# Binder variants against an RNase H type-1 domain-containing protein

Target sequence: MTQVYIDAATRQDPLQSACGIIFRHDSDIVEYGEYLGDIDNHHAEWQSLIIALRLSLQNNYTSLLIKTDSKIVADSIHKKFVRKEAYKIYLQEYLALEPQFELVIIDWIPRTENKHADTIARRTLNRYS

Starting minibinder: NELYDIFLKLANAKDKIAGVEKAQRELKAIRVPKKYEKLKKLMEEVLVHAHEEYLISEDNGNSIVYQTLEKNPAIIEKLLQ

Backbone model:
């Protein structure tokens, strides 16, 4: 089973976002950072999840425990519902990707338990500037 | 399905720490045909993570258990192919 920590970092003036993703598989730890462009934090948190899922498939990680500090993302997936139209595409992408896995569990965690992914996201933003 | 019943008992347990530890013991004791060994190992890993989460938050531990119960038929289908 692969543990996947996801987080996003966003700054203003200009608006810029990046994701940080940590894969823990067997005894290996893999860090990934990606600049996401001029999007807000909610878009960035959803895109972090989708990127993490696609990378997991590329690495043949098919049983995932995904850890996020975004309660909105976690709750939206558990309810299979997104109220805002702008974010519905991400839930649709999740629902299309999830059947390709043996198991995907979304675990909400406090922000204090997600510091490593946060560091990668912020580092990625700083490198882009 | 004995693996499903273990998780269902845990979902209904009042004492989640004792319940998850009991589920771990029961799962370990189950003998499965070779074709189900990967499924049993995956369920053992899930219980390790559920146990860790129950030590922190009952809601997070329950979330892991409920998601596993919801996916169980699909997991069996995928792992046996």
């Amino acid at each position: 089973m692969t543990q996947v920590y996801i987080d996003a970092a966003t700054r203003q003036d200009p608006l810029q976002s990046a994701c940080g993703i940590i894969f823990r598989h067997d005894s290996d730890i893999v860090e990934y950072g990606e600049y996401l462009g001029d999007i807000d934090n909610h878009h960035a948190e959803w895109q972090s999840l989708i990127i993490a899922l696609r990378l997991s498939l590329q690495n043949n990680y098919t049983s995932l425990l995904i850890k996020t500090d975004s309660k909105i993302v976690a709750d939206s997936i558990h309810k299979k519902f997104v109220r805002k139209e702008a974010y519905k595409i991400y839930l649709q992408e999740y629902l299309a990707l999830e059947p390709q896995f043996e198991l995907v569990i979304i675990d909400w965690i406090p922000r204090t338990e997600n510091k490593h992914a946060d560091t990668i996201a912020r580092r990625t933003l700083n490198r882009y500037s | 399905n004995e693996l499903y019943d273990i998780f269902l008992k845990l979902a209904n347990a009042k004492d989640k720490i004792a319940g998850v530890e009991k589920a771990q013991r029961e799962l370990k004791a189950i003998r499965v045909p070779k074709k189900y060994e990967k499924l049993k190992k995956l369920m053992e890993e899930v219980l390790v993570h559920a146990h860790e989460e129950y030590l922190i938050s009952e809601d997070n531990g329950n979330s892991i258990v409920y998601q596993t119960l919801e996916k169980n038929p699909a997991i069996i289908e995928k792992l046996l192919q």

Every structure and binding outcome here is computed rather than measured.

## Around target M1 and E98 to I105

Problem: Binder E45 touches target M1 and hydrogen-bonds to its backbone, while binder I75 rests against target L103. What follows from E to Q at position 45 with I to T at position 75?

Solution: The pair is predicted to improve binding and becomes the parent, the design that further replacements build on. Q45 keeps the same contacts and T75 has no lasting partner, while binder I76 and L80 now reach target E102. This step cannot separate the two effects.

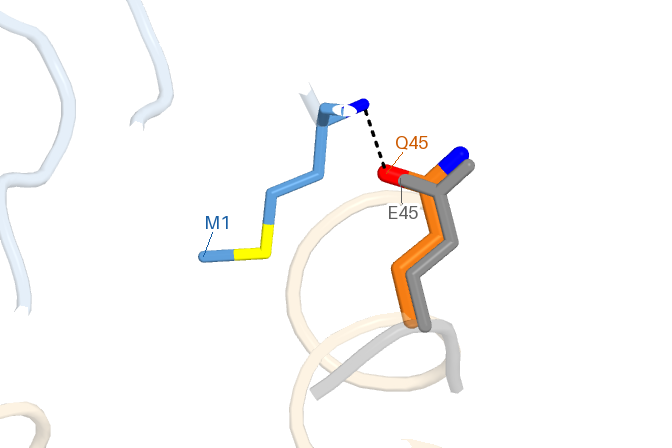
E to Q at position 45 beside target M1, with the old side chain gray, the new one orange and the target blue. These views use one predicted model apiece and draw its polar contacts as dashes; the text goes by what most predictions agree on, which may be fewer bonds.

Problem: Binder K71 pairs with target E98 and contacts target F101 and L103; binder L79 touches target E102. What about K to M at position 71 with L to Y at position 79?

Solution: Predicted binding is severely impaired, so the parent stays. No reliable binding arrangement emerges, and neither replacement can be singled out.

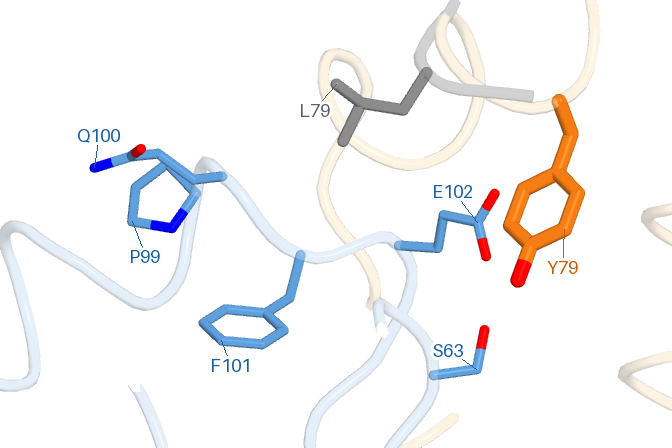
L to Y at position 79, overlaid on the parent's pose, near target S63 and P99 to E102.

Problem: Binder L79 lies against the acidic target E102. What does L to R at position 79 do?

Solution: It is predicted to impair binding greatly and is dropped. The binder cannot be placed with confidence. Leucine's fit may matter more here than an opposite charge.

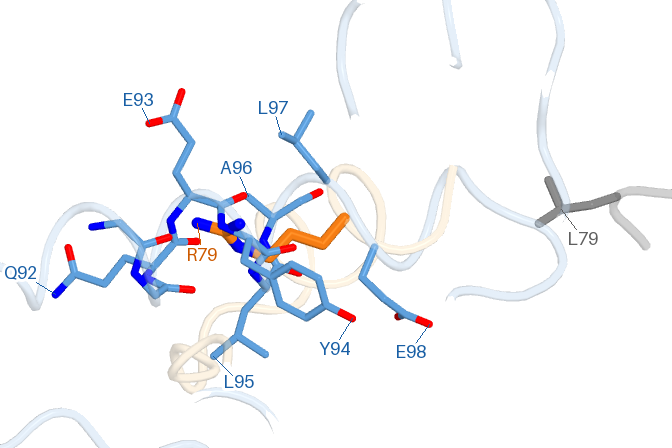
L to R at position 79, overlaid on the parent's pose, with target Y90 to E98.

Problem: Binder V46 nestles against target M1 and I105. How does V to T at position 46 fare?

Solution: The parent stays, as modelled binding is strongly impaired. The pose is uncertain, but threonine resembles valine in shape, so its hydroxyl may be unwelcome among nonpolar neighbors.

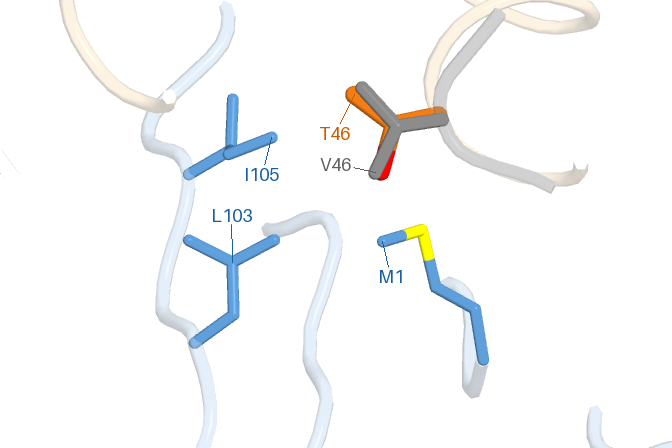
V to T at position 46 among target M1, L103 and I105.

Problem: Binder K71 reaches target E98, L103 and the F101 backbone. What happens with K to I at position 71?

Solution: The replacement is expected to impair binding sharply and is discarded. Isoleucine lacks lysine's charge and branches close to the backbone, but without a dependable pose the cause stays open.

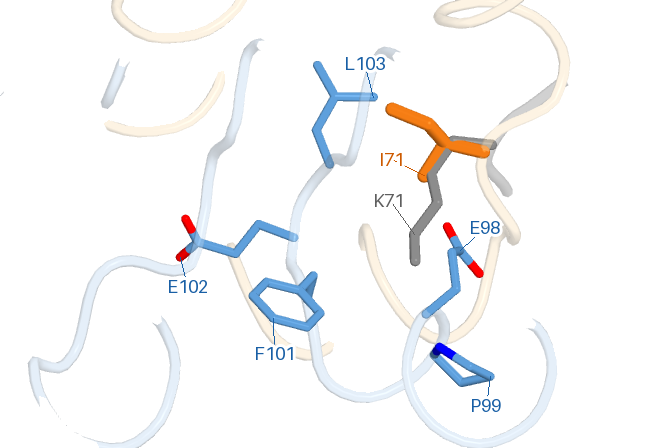
K to I at position 71, overlaid on the parent's pose, near target E98, F101 and L103.

## Around target W108 and E113

Problem: Binder N60 only grazes target D107 and W108. What comes of N to R at position 60?

Solution: Binding is predicted to improve, and R60 joins the parent. It forms a salt bridge with target E113, while binder I64 gains contact with target D107. A long, positive side chain probably suits this acidic patch.

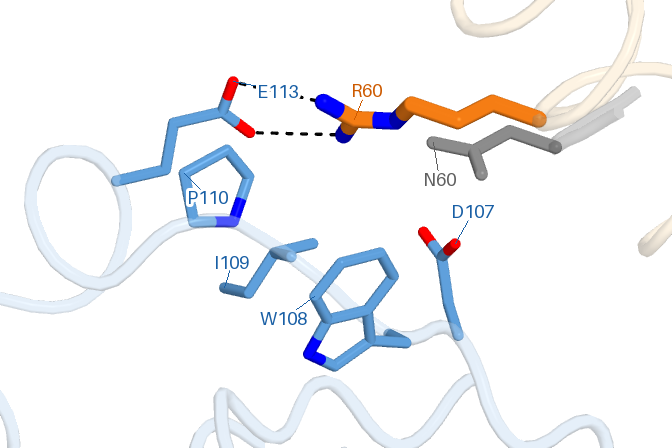
N to R at position 60 near target D107, W108 and E113.

Problem: Binder I56 has no consistent target partner. What does I to K at position 56 change?

Solution: This step is predicted to improve binding and is carried forward. K56 also forms a salt bridge with target E113, apparently putting an idle position to use.

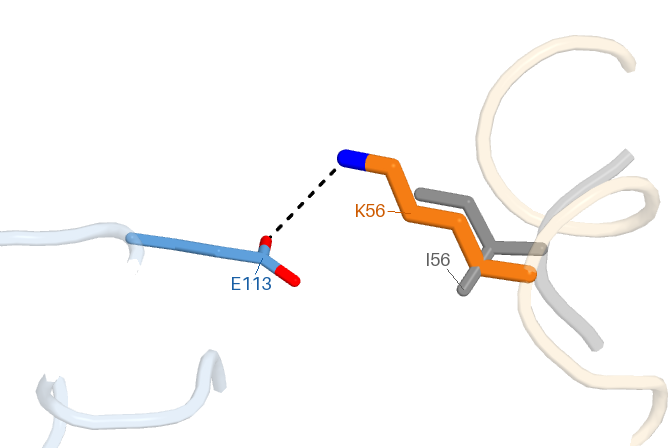
I to K at position 56 beside target E113.

Problem: Binder H49 touches target Q3 and L65, and binder R60 pairs with target E113. What about H to L at position 49 with R to Y at position 60?

Solution: Together they greatly impair predicted binding, and neither is kept. L49 retains only target L65, and Y60 trades the salt bridge for contact with target W108. Binder E53 also loses its bridge to target K67. The lost charge pairs may be responsible, though each replacement's share is unknown.

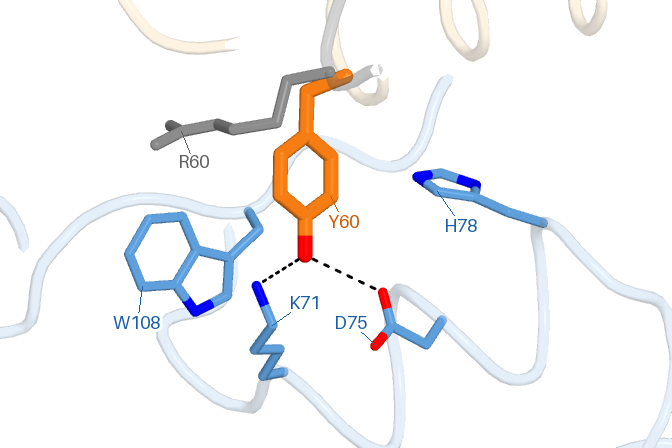
R to Y at position 60, with the parent overlaid on the new pose, near target D75, H78 and W108.

## A binder loop off the interface

Problem: Binder I30 sits in a loop without regular target contact. Does I to L at position 30 matter?

Solution: Predicted binding is essentially unchanged, and I30 stays. Leucine finds no partner either, which probably explains the indifference.

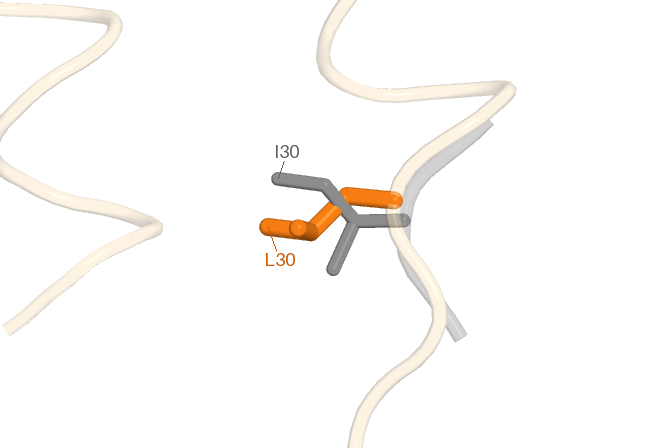
I to L at position 30, with no target residue near enough to show.

## Along the binder's third and fourth helices

Problem: Binder K56 pairs with target E113, and binder K71 contacts target E98, F101 and L103. What follows from K to R at position 56 with K to M at position 71?

Solution: The combination is predicted to impair binding and is set aside. R56 keeps the salt bridge, whereas M71 retains only target L103. Losing lysine's polar contacts is a plausible cause, but this step does not isolate it.

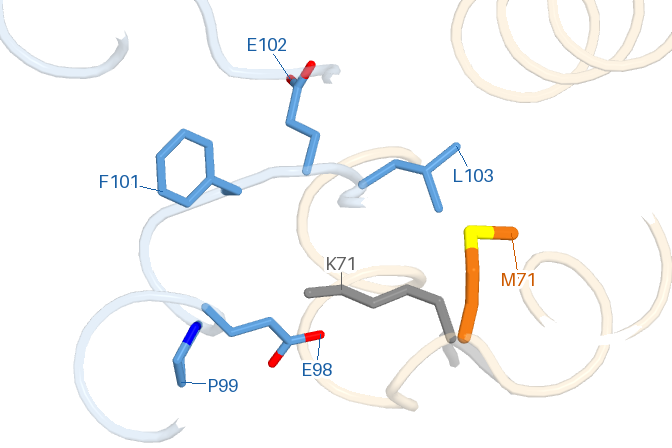
K to M at position 71 near target E98, F101 and L103.

Problem: Binder N72 makes no sustained contact with the target. What is the effect of N to M at position 72?

Solution: Modelled binding improves, giving a new parent. M72 has no lasting partner either, so direct contacts do not explain the gain. The effect may be indirect: binder K38 pairs with target E102, binder I64 reaches target L65, and binder K71 hydrogen-bonds to target Y94 while releasing target F101.

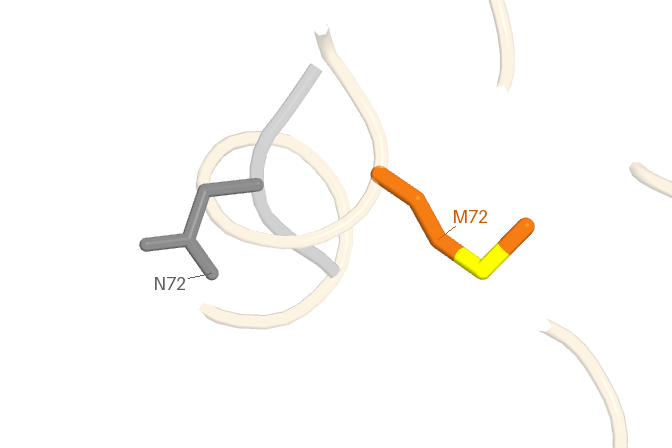
N to M at position 72, with the parent overlaid on the new pose and no target residue in range.

Problem: Binder I64 sits against target L65, I105 and D107, while binder T68 brushes target I105. How do I to W at position 64 and T to V at position 68 fare together?

Solution: They are predicted to impair binding heavily, so the parent stands. W64 loses target D107, V68 remains marginal, and binder V46, H49 and E53 each lose a contact. Tryptophan's bulk may disturb the neighboring helix, although valine could contribute.

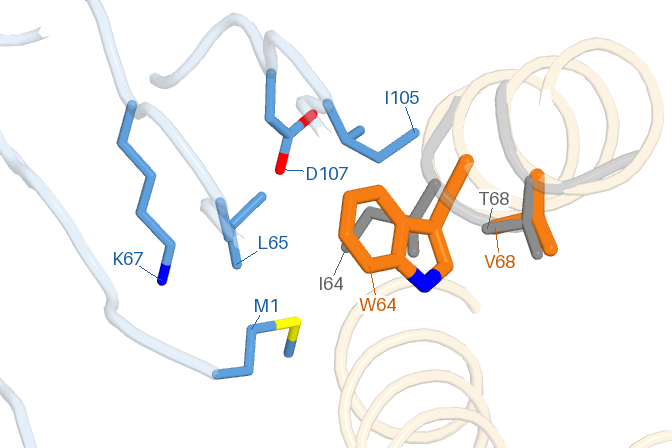
I to W at position 64 and T to V at position 68 near target L65, I105 and D107.

Problem: Binder Q45 touches target M1 and hydrogen-bonds to its backbone. What does Q to D at position 45 do?

Solution: Computed binding holds level, and Q45 remains. Aspartate makes both contacts too, suggesting some freedom in length and charge.

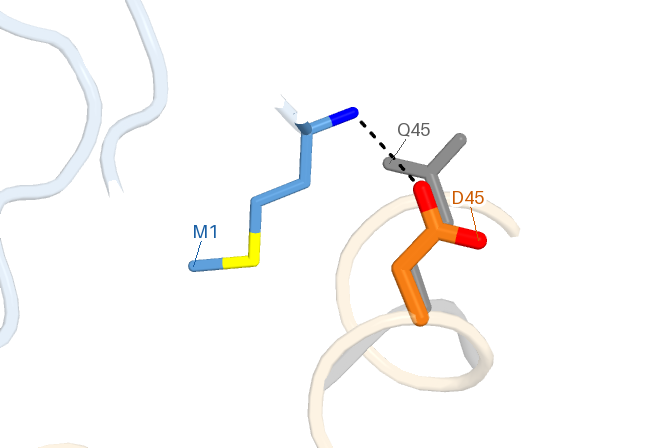
Q to D at position 45 beside target M1.

Problem: Binder K71 now contacts target Y94, E98, L103 and the V104 backbone. What about K to L at position 71?

Solution: Little change in binding is predicted, and lysine stays. L71 keeps only target L103, but binder K78 takes up a salt bridge with target E98, perhaps compensating. Charge at position 71 thus seems dispensable in this parent; the isoleucine and methionine results may reflect shape or their different backgrounds.

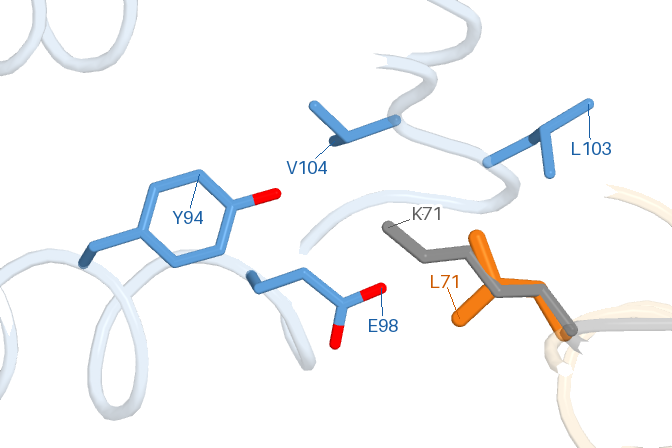
K to L at position 71 among target Y94, E98, L103 and V104.

Problem: Binder K78 touches target P99 and E102 and hydrogen-bonds to the target F101 backbone. What comes of K to Y at position 78?

Solution: The variant roughly matches the parent in predicted binding and is not adopted. Y78 lies against target F101 and E102 and bonds to the target Q100 backbone, seemingly an even exchange.

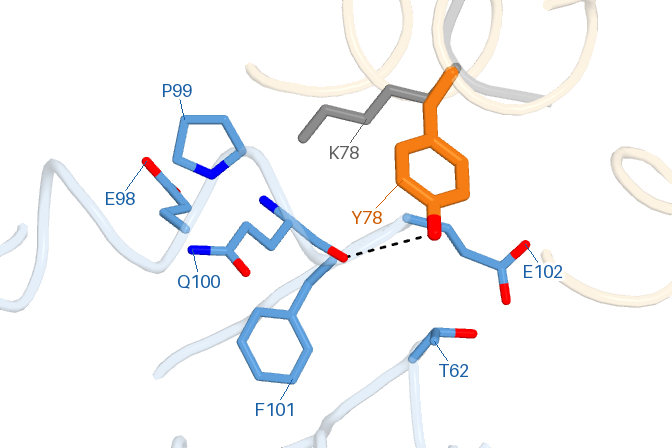
K to Y at position 78 near target E98 to E102.

Problem: Binder K56 rests against target E113 in a salt bridge. What does K to R at position 56 do alone?

Solution: It leaves expected binding about the same, so K56 stays. Arginine preserves the bridge, suggesting that either positive residue serves. This points toward M71 as the liability in the earlier pair, though the parent has since changed.

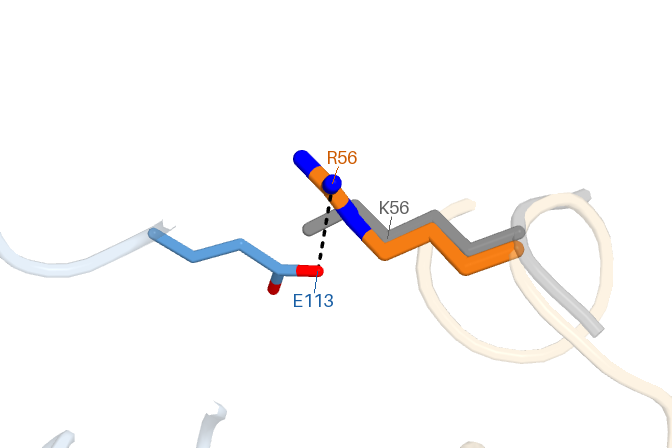
K to R at position 56 beside target E113.

Problem: Binder R60 also pairs with target E113. What happens with R to V at position 60?

Solution: Valine is predicted to impair binding and is rejected. It merely skims target D107 and W108, and the missing salt bridge is the likely cost.

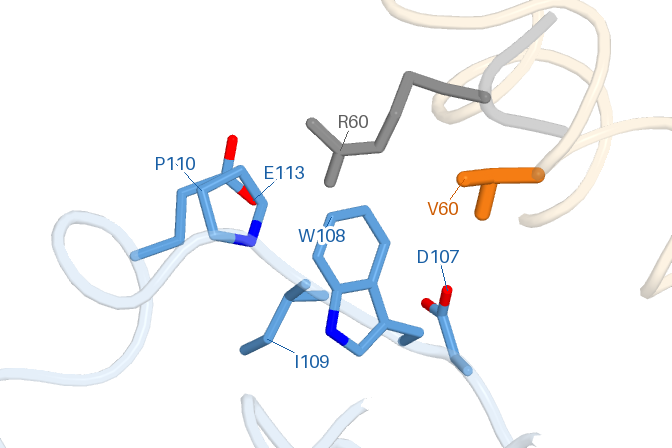
R to V at position 60 near target D107, W108 and E113.

Problem: Starting again from binder R60 and its bridge to target E113, how does R to W at position 60 fare?

Solution: Predicted binding is impaired, and arginine stays. W60 leans on target W108 and P110, but aromatic contact apparently cannot make up for the charge pair.

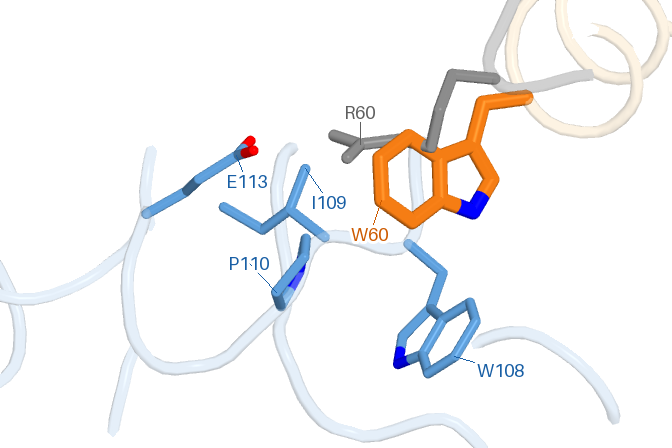
R to W at position 60 near target W108, P110 and E113.

Problem: Binder Q45 lies against target M1 and bonds to its backbone. What follows from Q to E at position 45, which restores the starting residue?

Solution: No real shift in binding is predicted, and the parent is retained. The contacts are the same, hinting that the first step's gain owes more to T75.

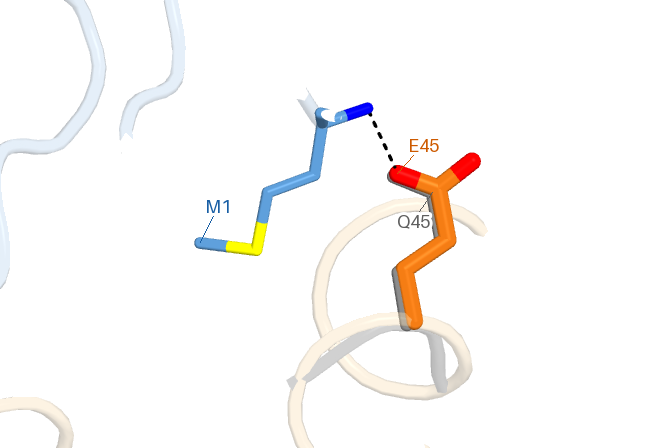
Q to E at position 45 beside target M1.

## The whole interface

The best design carries Q45, K56, R60, M72 and T75. Its interface is modelled with confidence, and together these replacements are predicted to improve binding greatly over the start.

Best sequence: NELYDIFLKLANAKDKIAGVEKAQRELKAIRVPKKYEKLKKLMEQVLVHAHEEYLKSEDRGNSIVYQTLEKMPATIEKLLQ

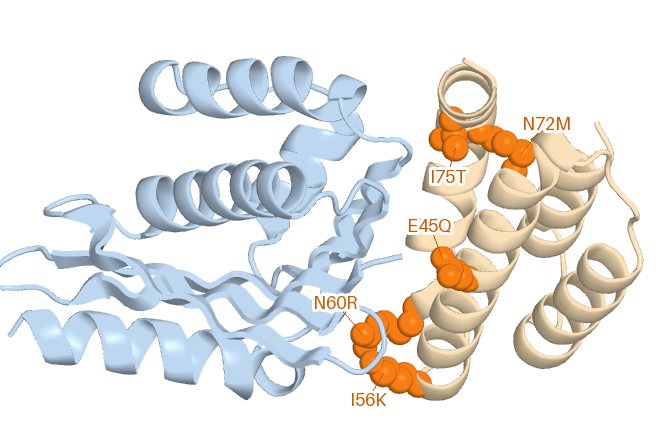
The whole complex, with the target pale blue, the binder pale orange and side chains that differ from the start as orange spheres.

The predictions favor two helices that lay nonpolar side chains, binder L42, V46 and I64, across target M1, L65, L103 and I105. Alongside them, binder H49 meets target Q3 and binder E53 pairs with target K67. Positive residues are favored opposite target E113: lysine or arginine at position 56 and arginine at 60.

Farther along the fourth helix, the predictions support lysine or leucine at 71, methionine at 72, probably threonine at 75, and leucine at 79, the last two touching target E102. Position 45 accepts glutamine, glutamate or aspartate, and 78 accepts lysine or tyrosine.

The predictions disfavor threonine at 46, uncharged residues at 60, isoleucine and probably methionine at 71, and arginine at 79. Leucine at 49, tryptophan at 64, valine at 68 and tyrosine at 79 also call for caution, although each is seen only in a paired replacement.